Reading the interface between a minibinder and a PIN-like protein

The surface this binder covers is part helix and part sheet. On the target, the DUF5615 family PIN-like protein from Synechococcus sp. RC10A2, a helix bearing valine, leucine and aspartate lies beside strands that mix aromatic, aliphatic and polar side chains. An 83-residue minibinder meets this surface with its first and second helices.

Target sequence: MLVDAQLPARLANHLRRQGMEVLHTSELPLGNRTTDEELKHLSLTQAYVIVTKDGDFVDNLLLHQNLYKLILVSVGNITNNELIELFASHEPEILDGLSRARFVELSRMGVIVHW

Starting binder: DKILKRLAKIAKEDFKINLKNAKNKSYTNKFKIHILRHAYRFIKRIARLIKKVGGKDSEEMKKAIKLLEAQLDKLKKLKKKLQ

Predicted structure:
């Protein structure tokens, strides 16, 4: 998974502890200067699922198919602890959704699996 | 026209998945309604992109919009049934 800079590094650390291959954008060579184009390129070429709050990635996937898979976090304003707990509580559903779909949405009420 | 056909195909696939999940008997009606609301928003997003790419007089765009509008209507009716 490739966690966008808008999401906390603590989320990337949590996912990594669960045994996933995870990078936070700040861990990339350019760190916070990493562009969205670089993230999408890395996603497509190395099969990283992008994790973000930014709906522009949804439009990019739809229009250009220039990323591998996407988790959109649509939770509004929550604490880092609440976000990590939300991922932890829904991890099986997230992984199952990603096994059969390119786009998954994580909301406070649960996992919405798209196409 | 290639992009329009792809967007319409994605909407069709997403519609099928969310319709199936909204009928999952293990889910509460509250969560089924949530699924349908998010599916509706996603199909509307695709419809906006289709209109943006297709231009005003595109026959392929108009055909795709009619298909998505039928999908949106069905999602709304199913959501109302669950409420």
């Amino acid at each position: 998974m490739l966690v966008d800079a808008q999401l906390p590094a603590r989320l990337a650390n949590h996912l990594r502890r669960q045994g996933m291959e995870v990078l936070h954008t700040s861990e990339l060579p350019l760190g916070n200067r990493t562009t969205d184009e670089e993230l999408k390129h890395l996603s497509l070429t190395q099969a990283y699922v992008i994790v973000t709050k930014d709906g522009d990635f949804v439009d990019n996937l739809l229009l250009h198919q220039n990323l591998y898979k996407l988790i959109l976090v649509s939770v509004g304003n929550i604490t880092n602890n609440e976000l990590i707990e939300l991922f932890a509580s829904h991890e099986p559903e997230i992984l199952d959704g990603l096994s059969r779909a390119r786009f998954v949405e994580l909301s406070r009420m649960g996992v919405i699996v798209h196409w | 026209d290639k992009i329009l056909k792809r967007l319409a195909k994605i909407a069709k696939e997403d519609f099928k998945i969310n319709l199936k999940n909204a009928k999952n008997k293990s889910y509460t009606n509250k969560f089924k309604i949530h699924i349908l609301r998010h599916a509706y928003r996603f199909i509307k997003r695709i419809a906006r992109l289709i209109k943006k790419v297709g231009g005003k007089d595109s026959e392929e765009m108009k055909k795709a919009i009619k298909l998505l509008e039928a999908q949106l209507d069905k999602l709304k009716k199913l959501k109302k049934k669950l409420q």

None of these binders has been made or assayed, so every structure and outcome is computed. Each trial applies script-chosen swaps to the running best, initially the starting binder. Swapped residues always belong to the binder, and the partners they touch belong to the target.

1. What happens with p.Ile35Val and p.Phe42Gly, both in the second helix? Ile35 has no lasting contact, while Phe42 nestles among the target's Val58, Leu62, Phe103, His114 and Trp115. The result is a far poorer predicted binder, with no reliable placement on the target. Glycine probably leaves a hydrophobic hollow empty and loosens the helix, though the valine may contribute.

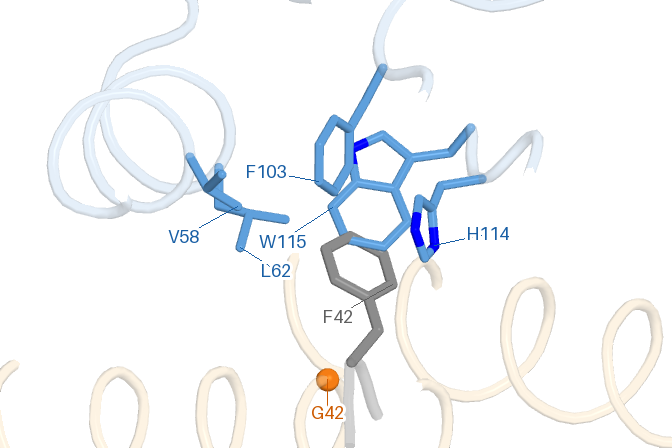
The p.Phe42Gly swap, with the old side chain gray, the new residue orange, and target Val58, Leu62, Phe103, His114 and Trp115 blue. Dashes in these pictures mark polar contacts in a single prediction; the text follows the consensus of the predictions, so the two can differ.

2. How about p.His34Asn with p.Lys52Arg? In the second helix, His34 hydrogen-bonds to target Ser107 and rests against Met109 and Ile112; Lys52 has no regular partner. This is a better predicted binder and becomes the running best. Asn34 keeps Ser107 and Met109 but leaves Ile112, and Arg52 grazes Leu63. A compact amide may suit the serine's surroundings, but either swap could be responsible.

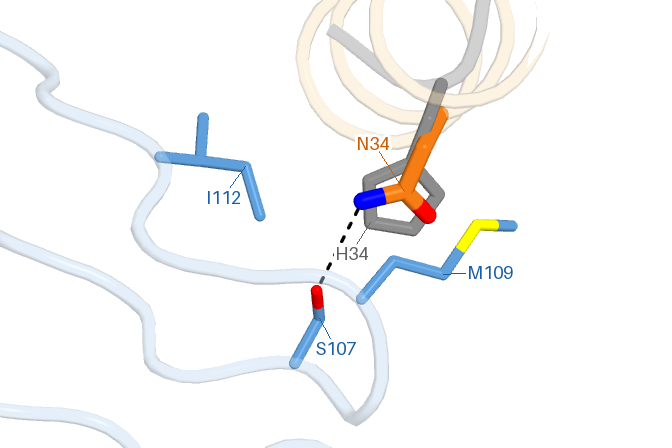
The p.His34Asn swap beside target Ser107, Met109 and Ile112.

3. How does the first helix respond to p.Ile10Val and p.Asp14Pro? Ile10 lies against target Leu62 and Trp115, and Asp14 hydrogen-bonds to His114 and the Trp115 backbone. The pair is predicted to destabilize the complex severely, and no dependable bound arrangement emerges. Proline cannot reproduce those side-chain bonds and likely distorts the helix, while valine offers less packing surface.

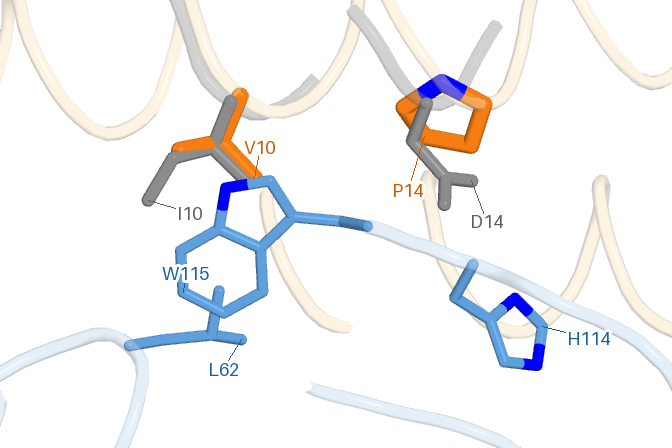
The p.Asp14Pro and p.Ile10Val swaps with target Leu62, His114 and Trp115.

4. What follows from p.Arg6Met and p.Phe31Arg? Arg6, in the first helix, hydrogen-bonds to the target's Leu63 backbone and touches Gln65; Phe31, in the second, covers Met109 and Gly110. Predicted binding is essentially unchanged, so the running best stays. Met6 retains only Gln65, while Arg31 forms a salt bridge with target Glu93. A loss and a gain may be cancelling out.

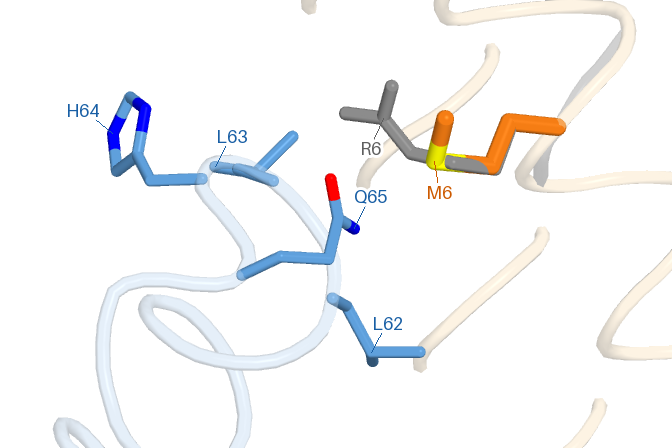
The p.Arg6Met swap near target Leu62, Leu63, His64 and Gln65.

5. And if p.Phe31Arg comes with p.Arg37His instead? Phe31 again starts on target Met109 and Gly110, while Arg37, along the same helix, makes no sustained contact. These swaps are predicted to stabilize the complex, and both join the running best. Arg31 pairs with Glu93 and hydrogen-bonds to the Val111 backbone, whereas His37 finds no partner. The long, positive arginine is the likelier cause, although it is never tried alone.

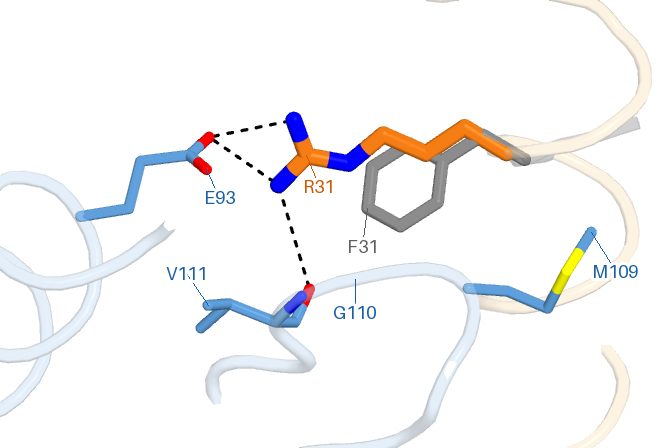
The p.Phe31Arg swap among target Glu93, Met109, Gly110 and Val111.

6. Where do p.Arg6Tyr and p.Phe42Lys lead? Arg6 meets the target's Leu63 backbone and Gln65, and Phe42 occupies the hollow between its helix and strands. They give a much poorer predicted binder whose position on the target is uncertain. Burying a lysine's charge among largely nonpolar residues is a plausible cause, with tyrosine's share unknown.

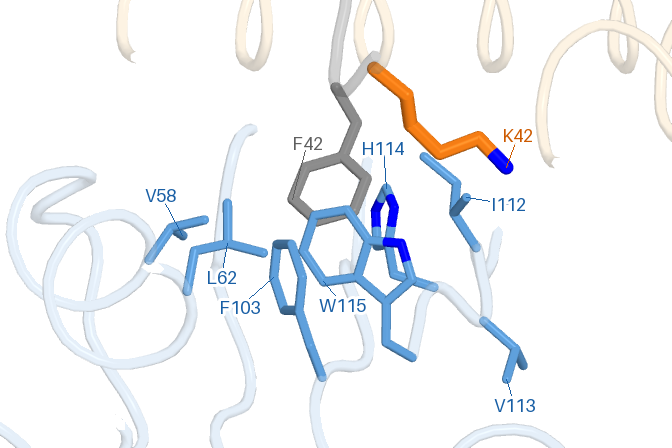
The p.Phe42Lys swap amid target residues including Val58, Leu62, Phe103 and Trp115.

7. What comes of shortening two side chains, with p.Ile35Ala and p.Arg45Ser? Ile35 now brushes target Val111 and Ile112; Arg45, further along the second helix, leans on Val58 and forms a salt bridge with Asp59. The change is predicted to destabilize the complex greatly. Ala35 only skims Ile112, Ser45 scarcely reaches Asp59, and binder Arg31 loses its bond to Val111. Giving up polar links at two sites without replacement may explain the drop.

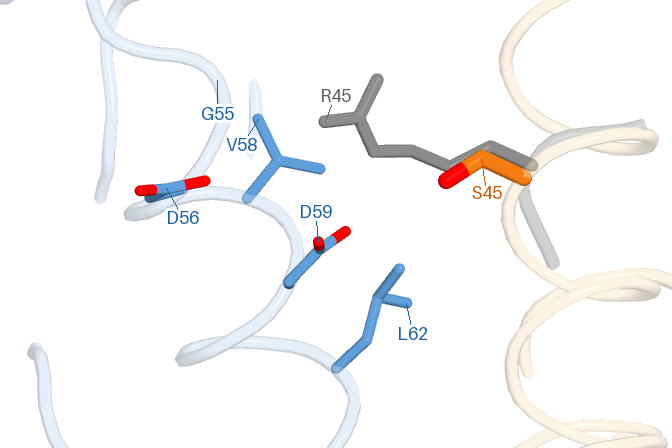
The p.Arg45Ser swap facing target Val58, Asp59 and Leu62.

8. What would you expect of p.Ile10Phe and p.Arg31Glu? Ile10 contacts target Leu62 and Trp115, while Arg31 holds Glu93 and the Val111 backbone. This design is a far poorer predicted binder. Phe10 keeps its neighbours and adds Gln65, but binder Asp14 loses its bond to Trp115, and Glu31 merely grazes Met109. Glu93 probably repels the new acid, and the larger ring may nudge the first helix.

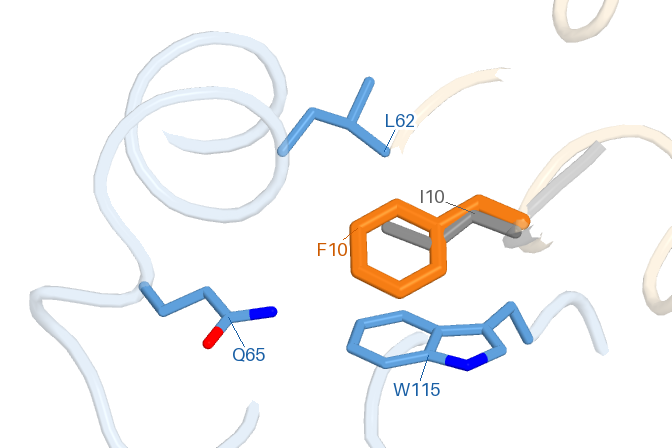
The p.Ile10Phe swap with target Leu62, Gln65 and Trp115.

9. How do p.Asn34Glu and p.Phe42Leu fare? Asn34 engages target Ser107 and Met109, and Phe42 spans the hollow from helix to strands. Together they are predicted to destabilize the complex sharply. Glu34 keeps both partners, and binder Arg31 adds contact with Gly110, but Leu42 reaches only Phe103, His114 and Trp115. Leucine seems too small to hold Val58 and Leu62 as well, though the added charge at 34 could also cost something.

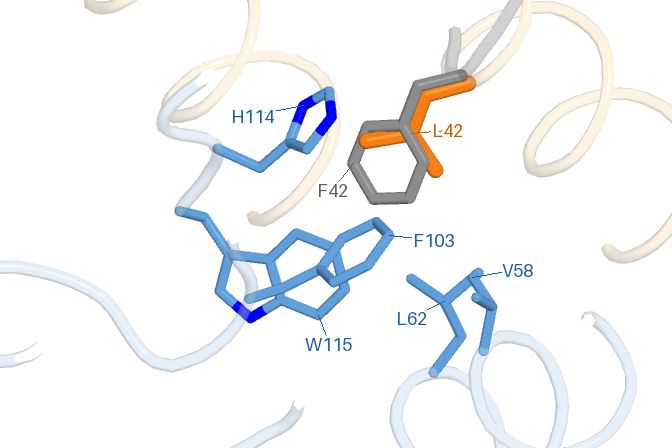
The p.Phe42Leu swap among target Val58, Leu62, Phe103, His114 and Trp115.

10. What do p.Lys30Arg and p.Arg52Glu do from opposite ends of the second helix's binding face? Lys30 rests on target Met109, and Arg52 now has no persistent contact. Predicted binding stays about level, and neither swap is kept. Arg30 still lies on Met109, Glu52 remains free, and binder Arg48 gains a salt bridge to Asp59 without evident net benefit. Lysine and arginine presumably offer methionine similar hydrocarbon stems.

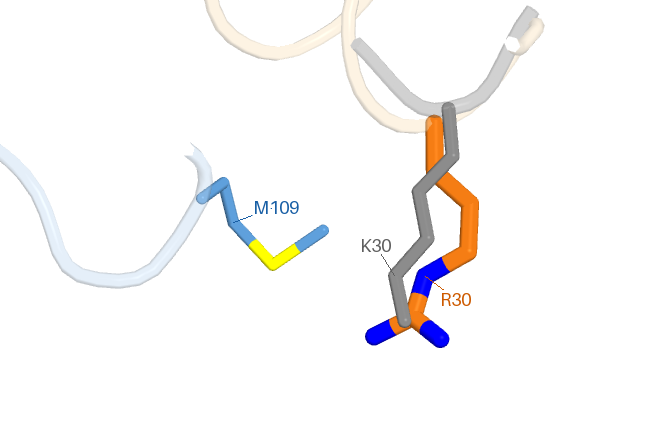
The p.Lys30Arg swap next to target Met109.

11. What about p.Lys30Leu with p.Arg45His? Lys30 touches target Met109, while Arg45 contacts Val58 and pairs with Asp59. A poorer predicted binder results. Leu30 preserves the Met109 contact, but His45 offers Asp59 only a hydrogen bond, and binder Leu49 parts from that aspartate. Shorter and mostly uncharged, histidine may be an incomplete substitute for arginine.

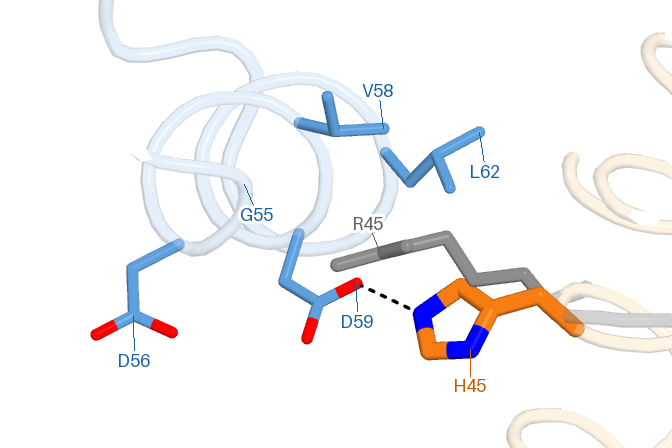
The p.Arg45His swap opposite target Val58, Asp59 and Leu62.

12. What is the effect of p.Phe42Tyr and p.Arg52Lys? Phe42 fills the target's hollow, and Arg52 has no steady partner. The swaps are predicted to destabilize the complex. Yet Tyr42 keeps Val58, Leu62, Phe103 and His114 and hydrogen-bonds to the Trp115 backbone, while Lys52 stays free. Binder Glu13 and Ile17 also settle against Trp115, and binder Arg6 bonds to the Leu62 backbone. These contacts do not explain the decline; stripping water from the hydroxyl is one possible cost.

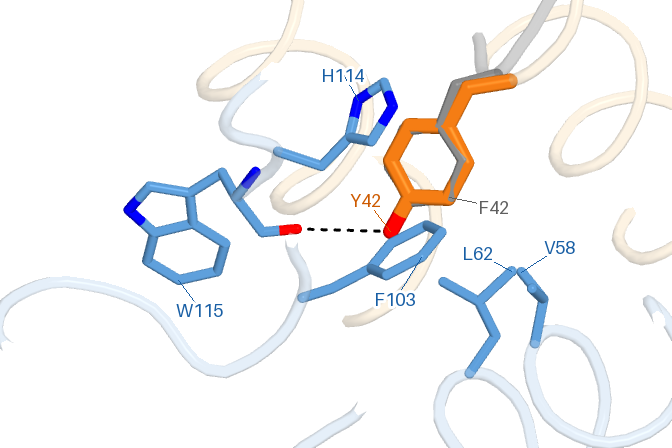
The p.Phe42Tyr swap surrounded by target Val58, Leu62, Phe103, His114 and Trp115.

13. How does p.Arg6Tyr behave alongside p.Arg45Lys? Arg6 bonds to the target's Leu63 backbone and touches Gln65, and Arg45 engages Val58 and Asp59. The variant is a poorer predicted binder. Tyr6 keeps just Gln65; Lys45 preserves both packing and salt bridge, though binder Leu49 loses Asp59. The missing backbone bond may matter, but trial 4 loses it with no net penalty, so the cause remains open.

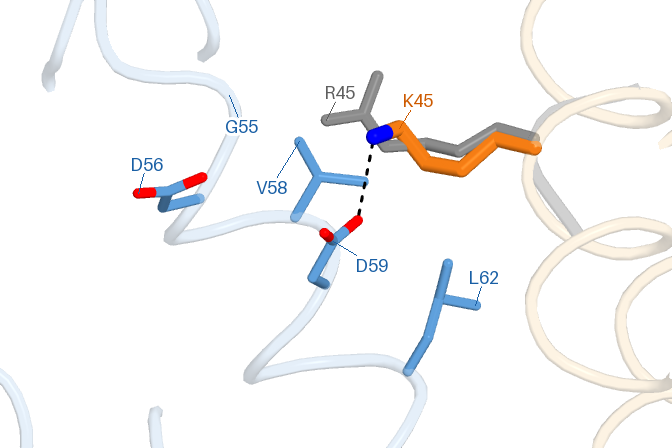
The p.Arg45Lys swap alongside target Val58, Asp59 and Leu62.

14. What if two polar residues become leucines, through p.Glu13Leu and p.Asn34Leu? Glu13, in the first helix, skims target Trp115; Asn34 hydrogen-bonds to Ser107 and touches Met109. This is predicted to destabilize the complex substantially. Leu13 has no lasting contact, Leu34 lies against Met109 and Ile112 without the hydrogen bond, and binder His38 loses touch with Ser107. That serine's hydroxyl probably needs a polar partner, though the swap at 13 may add to the loss.

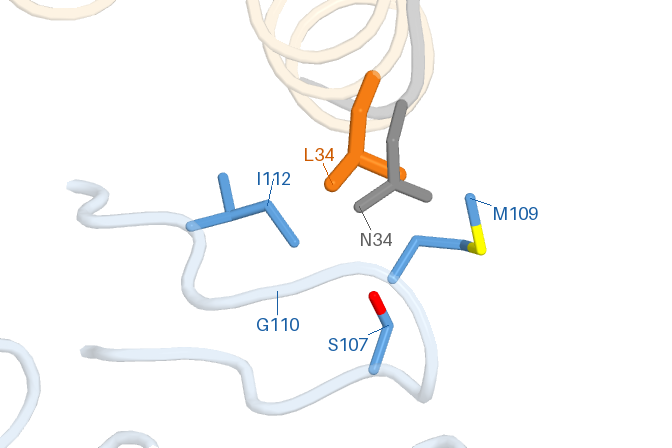
The p.Asn34Leu swap near target Ser107, Met109, Gly110 and Ile112.

15. What happens when p.Phe42Leu is paired with p.Ile17Leu? Ile17, in the first helix, lightly contacts target Val113, His114 and Trp115, and Phe42 bridges the hollow. The answer is a much poorer predicted binder. Leu17 sits against Val113 and His114, Leu42 again misses Val58 and Leu62, and binder Arg31 loses its Val111 bond. Seeing the same gap with two different companion swaps strengthens the suspicion that leucine underfills this site.

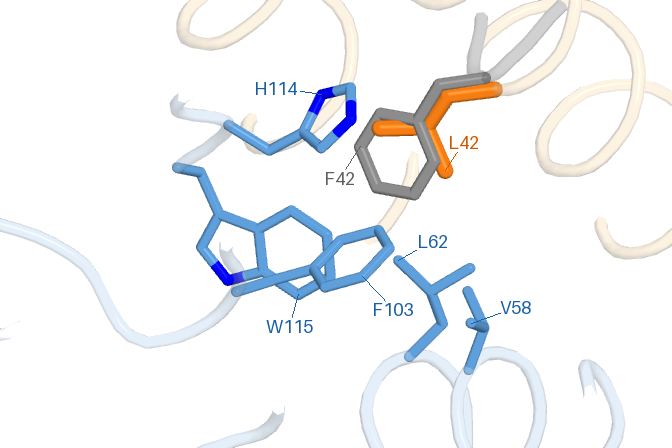
The p.Phe42Leu swap with target Val58, Leu62, Phe103, His114 and Trp115.

16. What comes of trading charges for amides, with p.Asp14Gln and p.Arg31Asn? Asp14 bonds to target His114 and the Trp115 backbone, and Arg31 to Glu93 and the Val111 backbone. The combination is predicted to destabilize the complex heavily, leaving no trustworthy bound structure. Asparagine likely lacks the reach and charge for Glu93, and glutamine may miss aspartate's geometry, but their effects cannot be separated.

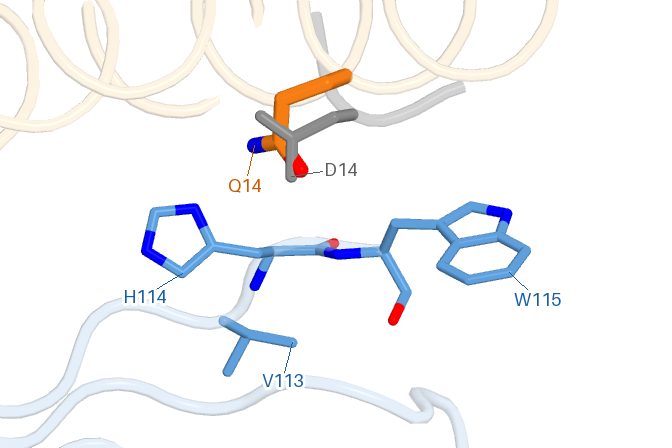
The p.Asp14Gln swap beside target Val113, His114 and Trp115.

17. Where do p.Arg45Val and p.Arg52Gln leave the design? Arg45 touches target Val58 and pairs with Asp59, while Arg52 is unengaged. It is about as good a predicted binder as the running best, which stays in place. Val45 only brushes Asp59 and Leu62, and Gln52 finds no partner, but binder Arg48 forms a salt bridge with Asp59. That arginine, one helical turn away, may be taking over the job.

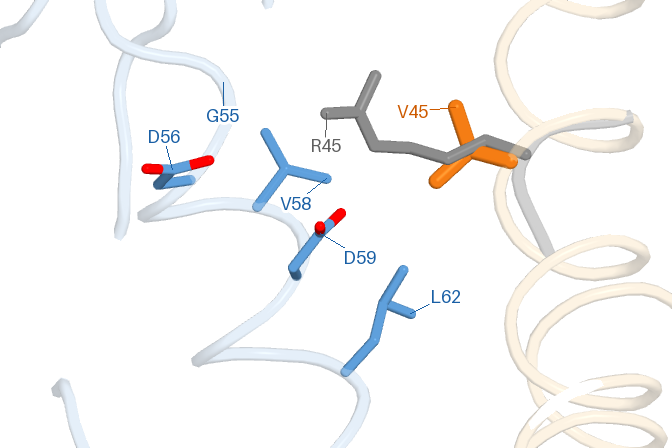
The p.Arg45Val swap across from target Val58, Asp59 and Leu62.

The overall best is the design from trial 5, carrying p.Phe31Arg, p.His34Asn, p.Arg37His and p.Lys52Arg. It is a better predicted binder than the start, and its interface is modelled with confidence.

Final binder: DKILKRLAKIAKEDFKINLKNAKNKSYTNKRKINILHHAYRFIKRIARLIKRVGGKDSEEMKKAIKLLEAQLDKLKKLKKKLQ

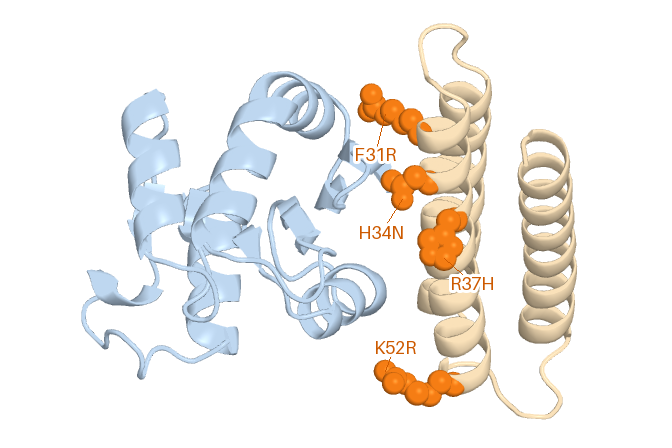
The final complex, with the target pale blue, the binder pale orange, and side chains that differ from the start as orange spheres.

So what does this target want from a binder? Since the swaps come in pairs, each preference is an inference. The predictions favor phenylalanine at binder position 42, spanning the target's helix and strands, with binder Leu7, Ile10, Ile46 and Leu49 gathered around target Leu62. Around that core they favor matched polar groups: binder Asp14 for His114 and the Trp115 backbone, Arg31 for Glu93 and the Val111 backbone, and a small, neutral Asn34 for Ser107. Binder Arg6 bonds to the Leu63 backbone, and His38, never varied, bonds to Glu105.

Target Asp59 appears best served by an arginine, from binder position 45 or perhaps 48. Position 30 accepts lysine or arginine, and position 52 looks permissive. The predictions disfavor designs with a smaller, charged or hydroxyl-bearing residue at 42, proline or glutamine at 14, an acid or short amide at 31, or leucine or glutamate at 34.